Reading the interface of a minibinder, one variant at a time

The starting design is a helical minibinder of 63 residues that lays its second and third helices across the strands of its target, a nuclear transport factor 2 family protein from Burkholderiales. All structures here are computed, and every verdict on binding comes from a prediction of the interface rather than a measurement.

The target sequence is MTEKEAVALLQRFSEGWNRHDVDGLMACMSPDCTYHAAAGAEKEGQSFHGEAAVRDAFVSIFEKFPDAQWRNSVHVALGNRGFSEWLFTATDRSTNSAVAVHGVDVFVLKDGKIAVKDTFRKQVLRV

The starting binder sequence is MSYLEKIYKKLEKMVKKLKTLRELVRYFLENYGFGPKAPDLPREDIIEILKFVLELDYERQKQ

Co-folded model of the target and the binder:
Amino acid sequence: MTEKEAVALLQRFSEGWNRHDVDGLMACMSPDCTYHAAAGAEKEGQSFHGEAAVRDAFVSIFEKFPDAQWRNSVHVALGNRGFSEWLFTATDRSTNSAVAVHGVDVFVLKDGKIAVKDTFRKQVLRV
Amino acid sequence: MSYLEKIYKKLEKMVKKLKTLRELVRYFLENYGFGPKAPDLPREDIIEILKFVLELDYERQKQ
Repeated sequence: MTEKEAVALLQRFSEGWNRHDVDGLMACMSPDCTYHAAAGAEKEGQSFHGEAAVRDAFVSIFEKFPDAQWRNSVHVALGNRGFSEWLFTATDRSTNSAVAVHGVDVFVLKDGKIAVKDTFRKQVLRV
Repeated sequence: MSYLEKIYKKLEKMVKKLKTLRELVRYFLENYGFGPKAPDLPREDIIEILKFVLELDYERQKQ
């Protein structure tokens, strides 16, 4: 996969996130994909392995943040790696509080798809 | 030496110790980008440093 093709994949993935298109998101993920979420009990956040678990994790994000947007995204790829950098904006449904936070996804790419999505969000002194 | 040059130099040392892209990116973001004690870097600099991190990882994969 060329650098241009990889960036196009990351752009399509980002557009899927902004449309809340779970099927479009999973079409970009490899069959043996891994998602490392920004939040969770472990130091690296919670991890989800395989299409079913990753799909459920993505669905849960849209349920919690029904107006979520990843704004002004930048996509970069080199070899079989890449990243996206964005401003995440949303209303947390459980608290009715506004969220605006910078973040980065780091990707491992395989066979024209995303094998790993590893998410980092800006933090202060707590999660 | 500029703060960017200091960060680049540190990352060049860390790529020898942190064997995966994930470890290297986490190190950078926790200490310089998004961590609770990280300095407030401009978005443009975070992007450029992440490009540098990808380059470091790419070059070591070729070996």

On binder helix 2, L21, V25 and L29 cover the target's V106 and F120, while F34 lies against a patch around target V104. On helix 3, I47, L50, K51 and L54 gather around target F83. Salt bridges join binder R22, D40, R43 and D57 to target D118, K122, E85 and R81, respectively. Each variant is compared with the parent, meaning the best design so far.

What happens with I47N, which puts an amide where the binder's isoleucine rests on target V74, F83 and E85? Predicted affinity decreases sharply, and the binder can no longer be placed with confidence. Asparagine is close to isoleucine in size but prefers water or hydrogen-bond partners, so it probably makes a poor cover for the valine and the aromatic ring.

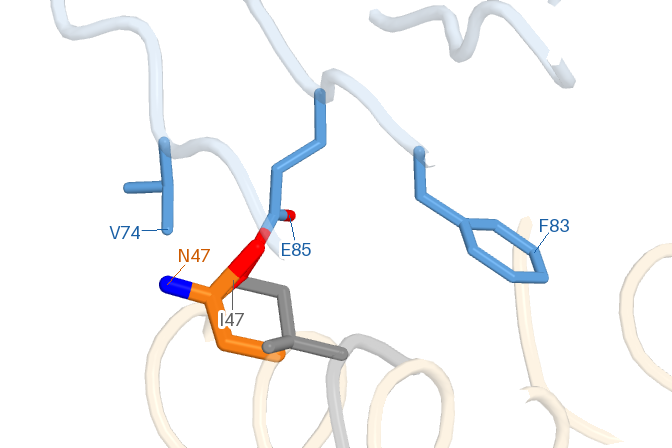
I47N beside target V74, F83 and E85, with the old side chain gray, the new one orange and target residues blue. These views use one predicted model apiece and draw its polar contacts as dashes; only those that persist from model to model count as bonds in the text.

How does R22Y+K37M fare? On helix 2, R22 touches target H36 and pairs with D118, while K37, in a binder loop, only grazes target L125. The pair is predicted to be very harmful. Y22 hydrogen-bonds to the backbone of target K43 and meets E44, D118 and F120, but the salt bridge is gone. M37 finds no lasting partner, and binder P36 loses target L125. The missing charge pair is a plausible cause, although the loop mutation may share the blame.

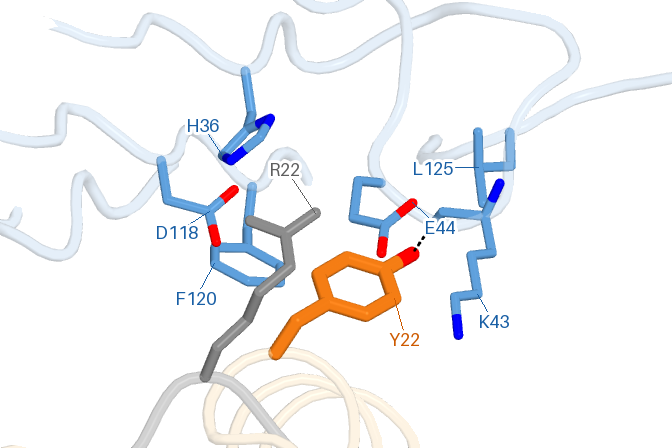
R22Y with target H36, K43, E44, D118, F120 and L125.

Does G35M matter, given that this loop glycine only brushes target Q123? It is predicted to be harmless but brings no gain, so the parent stays. The methionine makes no steady contact. Binder F34 loses its backbone hydrogen bond to target Q123, and binder I47 and L54 lose touch with target F83 and G82, respectively, which suggests that the interface tolerates some small shifts.

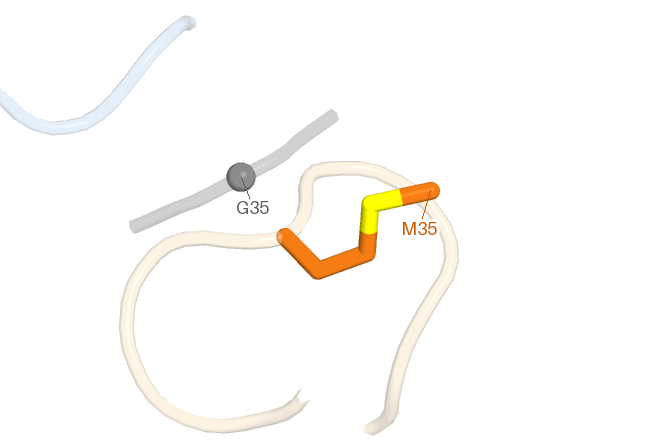
G35M, with no target residue near enough to draw.

What about I47V+D57N, which shortens the side chain on target V74, F83 and E85 and neutralizes the partner of target R81? The modelled interaction gets much weaker, and no reliable binding position emerges. Both mutations look conservative, but one may loosen the packing and the other removes a charge pair. Their effects cannot be separated here.

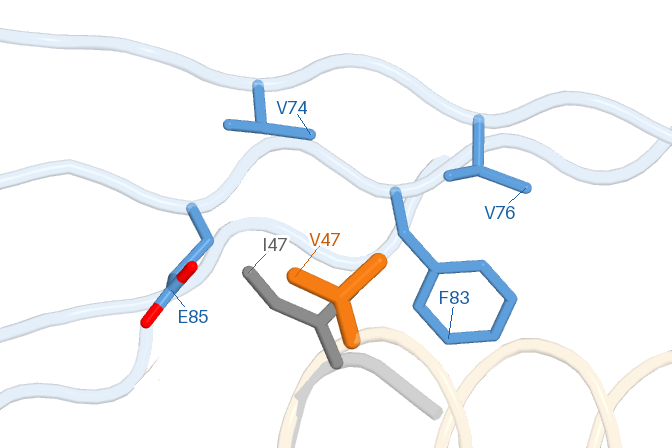
I47V with target V74, V76, F83 and E85.

What follows from F34T+L54V? Binder F34 contacts target H102, G103, V104, F120, R121 and K122, and L54 sits on target L78, G82 and F83. The variant is far inferior by the score, with its placement left uncertain. Both replacements are smaller and branch close to the backbone, so either may fall short of the surface that the original covers.

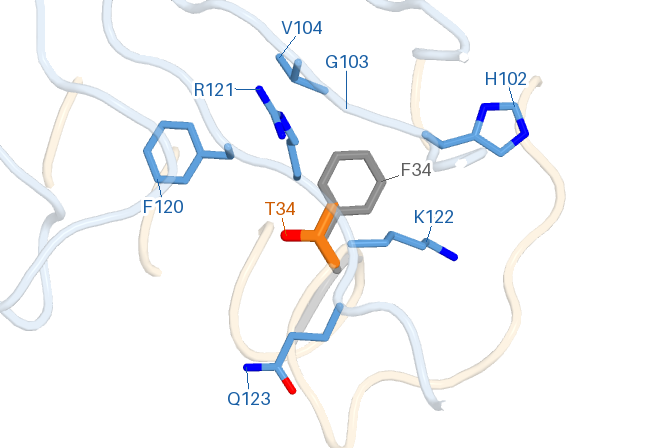
F34T with target H102 to V104 and F120 to Q123.

How does the binder respond to I47D+L50I, where I47 meets target V74, F83 and E85, and L50 meets F83 and V104? These mutations are expected to reduce affinity greatly, and the model settles on no trustworthy complex. Aspartate would bring a negative charge to a largely nonpolar patch beside the acidic E85, a likely penalty. The effect of reshaping residue 50 is unknown.

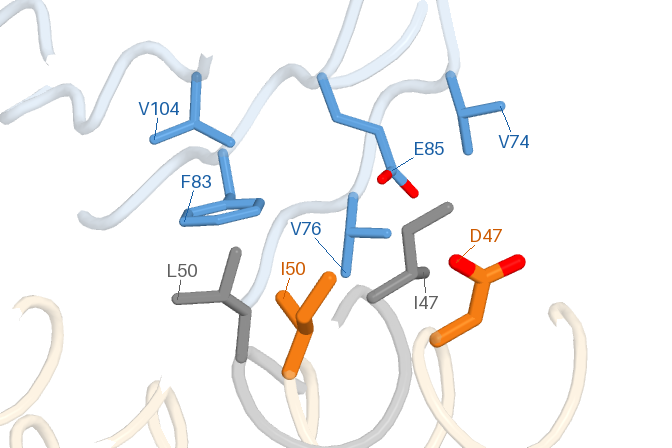
I47D+L50I with target V74, V76, F83, E85 and V104.

And what of I47T+L50A, at the same two positions flanking target F83? Predicted affinity again decreases steeply, with no dependable docking. Threonine keeps the branching of isoleucine but adds a hydroxyl, and alanine removes most of the leucine side chain. Together they probably leave too little nonpolar surface against the target's ring.

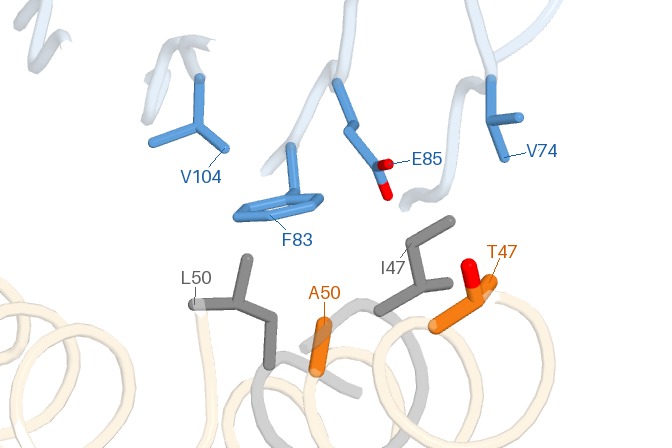
I47T+L50A with target V74, F83, E85 and V104.

Where does F34A+D57G lead, replacing the ring that lies on target V104 and F120 and the acid that pairs with target R81? It is predicted to be strongly harmful, and the binder's position becomes unclear. Lost packing, a lost salt bridge and the tendency of glycine to loosen a helix could all contribute.

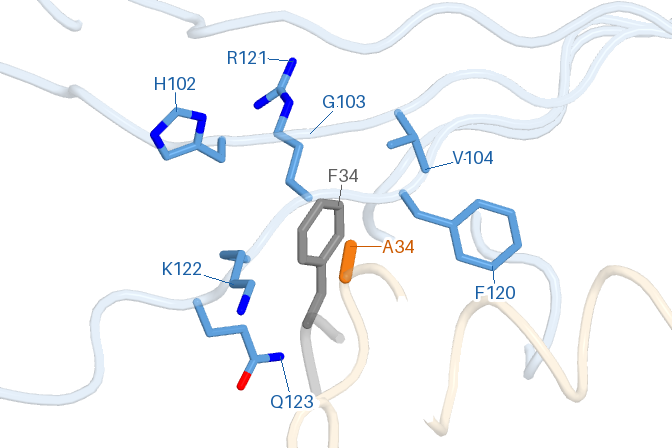
F34A with target H102 to V104 and F120 to Q123.

What does F34E do alone, considering that the phenylalanine's neighbors include the target's basic R121 and K122? The modelled interaction becomes far weaker and has no well-defined geometry. This single mutation shows that position 34 matters in its own right. Nearby positive charges apparently cannot compensate for putting a carboxylate where a ring covers V104 and F120.

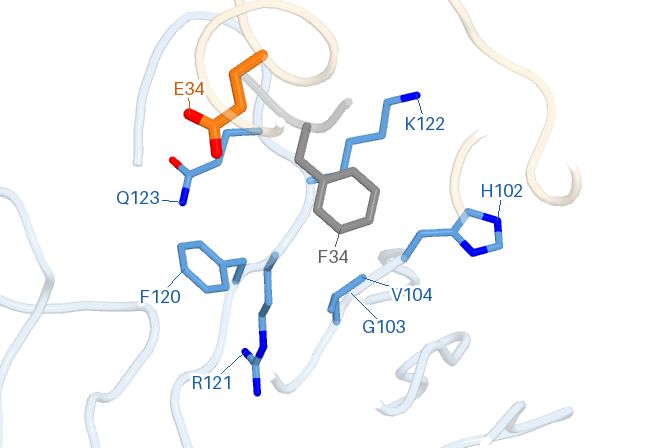
F34E laid onto the parent's pose, with target H102 to V104 and F120 to Q123.

What is the effect of I47W+L54V, which enlarges the residue on target V74, F83 and E85 and shrinks the one on L78, G82 and F83? By the score it is greatly inferior, and no convincing arrangement is found. Tryptophan may be too bulky, valine too short, or both. Keeping these two positions hydrophobic is evidently not sufficient.

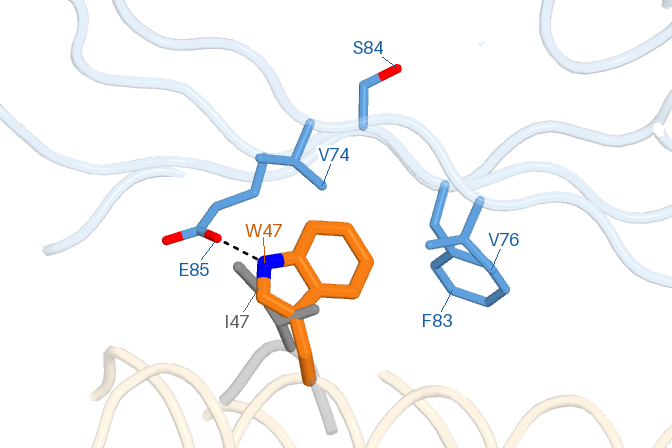
I47W with target V74, V76, F83, S84 and E85.

What comes of E30D, which shortens a helix 2 acid that has no regular contact with the target? It is predicted to be helpful, and this variant becomes the parent. D30 has no stable partner on the target either, so the contacts do not explain the gain.

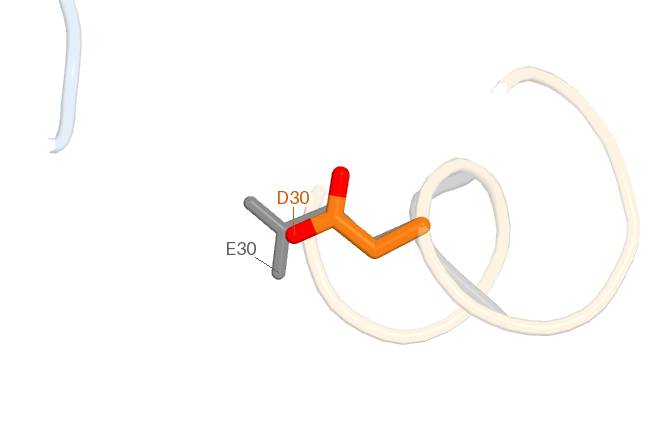
E30D, with no target residue within drawing range.

With D30 carried forward, how does F34D+I47Y compare? It alters both the ring on target V104 and F120 and the isoleucine on V74, F83 and E85. A large decrease in predicted affinity follows, and the complex cannot be modelled confidently. Aspartate probably shares the difficulty of glutamate at position 34, and tyrosine may crowd position 47, but neither is tested alone.

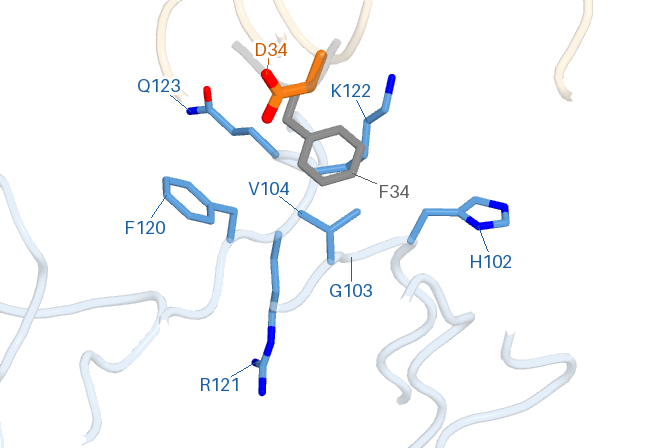
F34D with target H102 to V104 and F120 to Q123.

What if the mutation is F34Q, placing an uncharged amide where the ring spans target H102 to V104 and F120 to K122? This is expected to reduce affinity severely. The binder still docks, but Q34 keeps only target K122, and binder R43 stops packing against target N72. Since a neutral replacement also fares badly, the likely problem is the loss of the broad nonpolar ring, beyond any effect of charge.

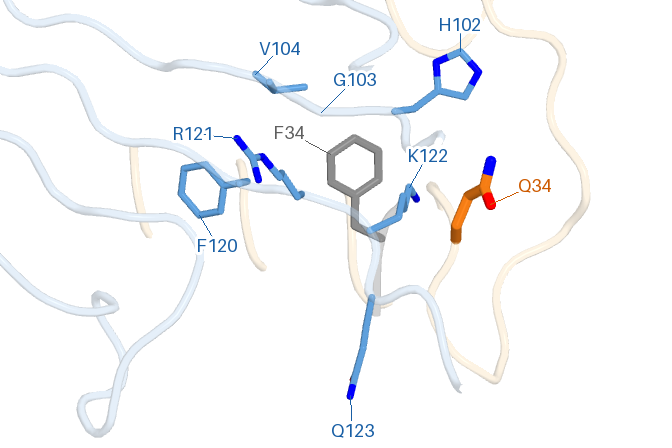
F34Q with target H102 to V104 and F120 to Q123.

How does L50F turn out, exchanging the leucine on target F83 and V104 for an aromatic residue? The modelled interaction weakens greatly. F50 keeps F83 but touches V106 in place of V104. Elsewhere, binder R22 and F34 lose their packing on target D118 and F120, respectively, and binder R43 loses its hydrogen bond to the backbone of target E85. The larger side chain seems to disturb the seating of both helices.

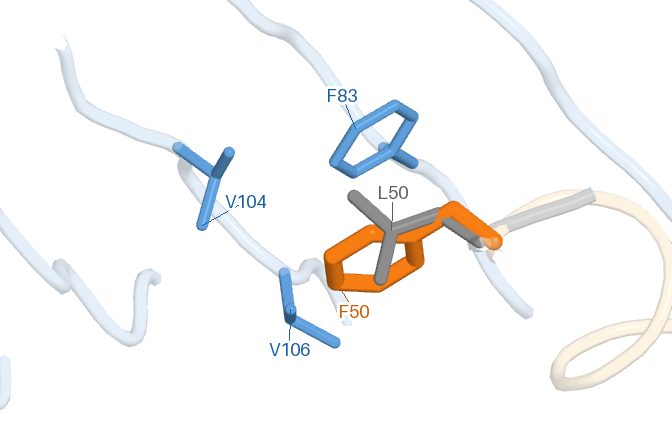
L50F with target F83, V104 and V106.

What should we expect of L54E+E55D, when L54 lies on target L78 and F83, and E55 also leans on L78? The variant is predicted to be very harmful, leaving no credible bound position. A charge on that hydrophobic surface is the likelier cause, though shortening residue 55 could also cost contact.

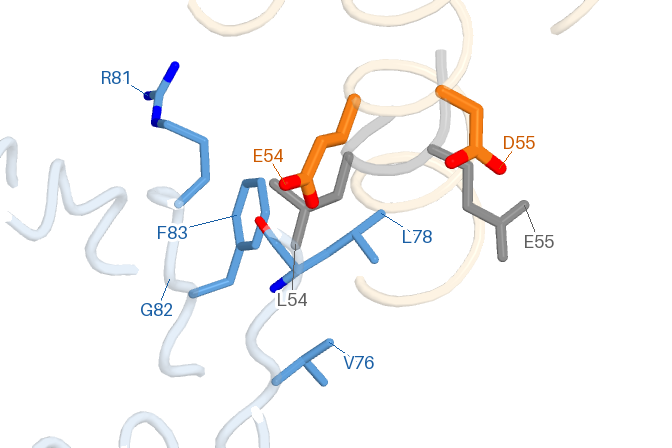
L54E+E55D with target V76, L78, R81, G82 and F83.

How about L21Y+V25A, which enlarges the helix 2 residue on target R81 and V106 and trims its neighbor on V106 and F120? Predicted affinity increases, and both mutations join E30D in the parent. Y21 retains the leucine's contacts, reaches target G82 and hydrogen-bonds to its backbone, while A25 touches only V106. Binder R26 gains a salt bridge to target D118 and a hydrogen bond to the K43 backbone, and binder L29 reaches target V104. In exchange, binder R22 loses target H36, and F34 loses target H102 and the backbone bond to Q123. The alanine may make room for the helix to settle around the tyrosine, but neither mutation can be credited separately.

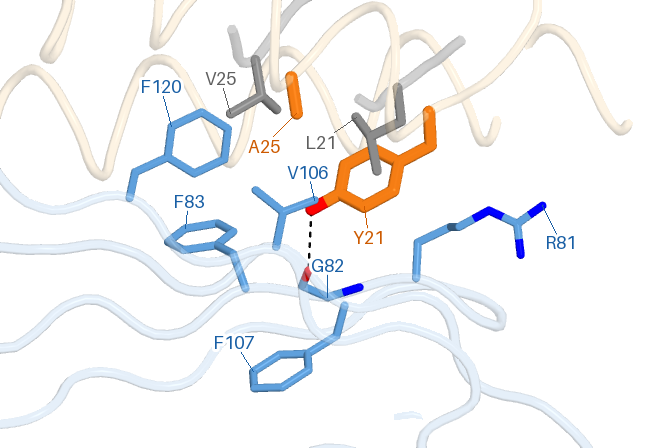
L21Y+V25A with target R81, G82, F83, V106, F107 and F120.

What does Y3L+D40N bring, given that Y3 on helix 1 has no steady target contact and the loop residue D40 forms a salt bridge with target K122? The pair is expected to enhance affinity, and both mutations are kept. L3 stays off the interface, and N40 only skims K122. The contacts offer no clear reason for the improvement, and either mutation could be responsible.

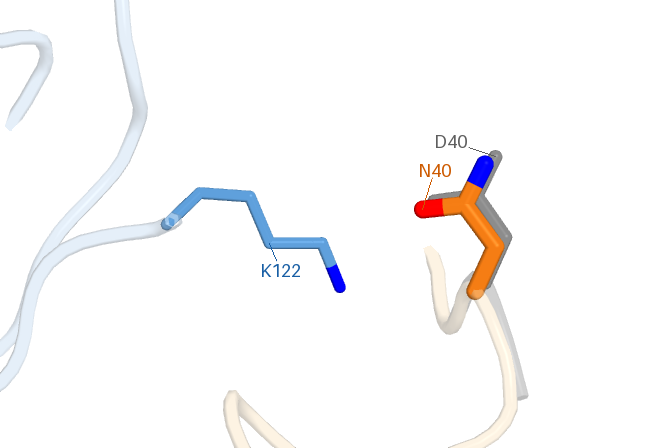
D40N with target K122.

The best design overall therefore carries Y3L+L21Y+V25A+E30D+D40N. It is far superior to the starting design by the score, and its interface is predicted with confidence.

Its sequence is MSLLEKIYKKLEKMVKKLKTYRELARYFLDNYGFGPKAPNLPREDIIEILKFVLELDYERQKQ

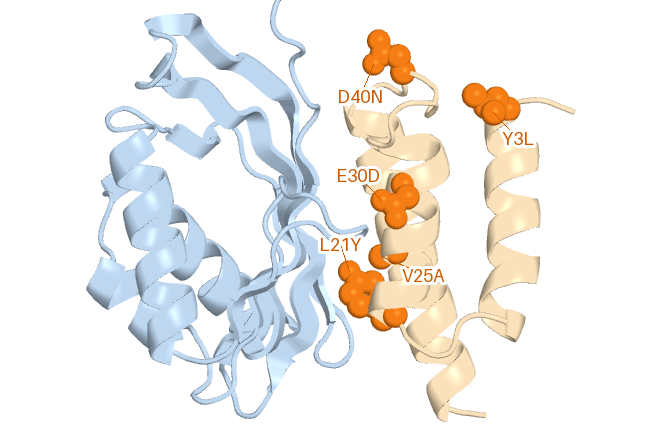
The whole final complex, with the target pale blue, the binder pale orange and side chains that differ from the start as orange spheres.

Against this target, the predictions favor a closely fitted nonpolar core. They favor phenylalanine at binder position 34 over target V104 and F120, and isoleucine at 47 with leucines at 50 and 54 around target F83. Single mutations support the choices at 34, 47 and 50, whereas the evidence for 54 comes only from pairs. Near target V106, they favor tyrosine at 21 together with alanine at 25, with the tyrosine bonding to the backbone of target G82.

Around that core, the best model pairs binder R22 and R26 with target E44 and D118, binder R43 with target E85, and binder D57 with target R81. The salt bridge from position 40 appears dispensable, and the favored L3, D30 and N40 have no evident explanation in their contacts. The predictions argue against polar or charged residues in the core, an aromatic ring at 50, and combinations that shrink the core side chains of helix 3 or remove the charges at 22 or 57.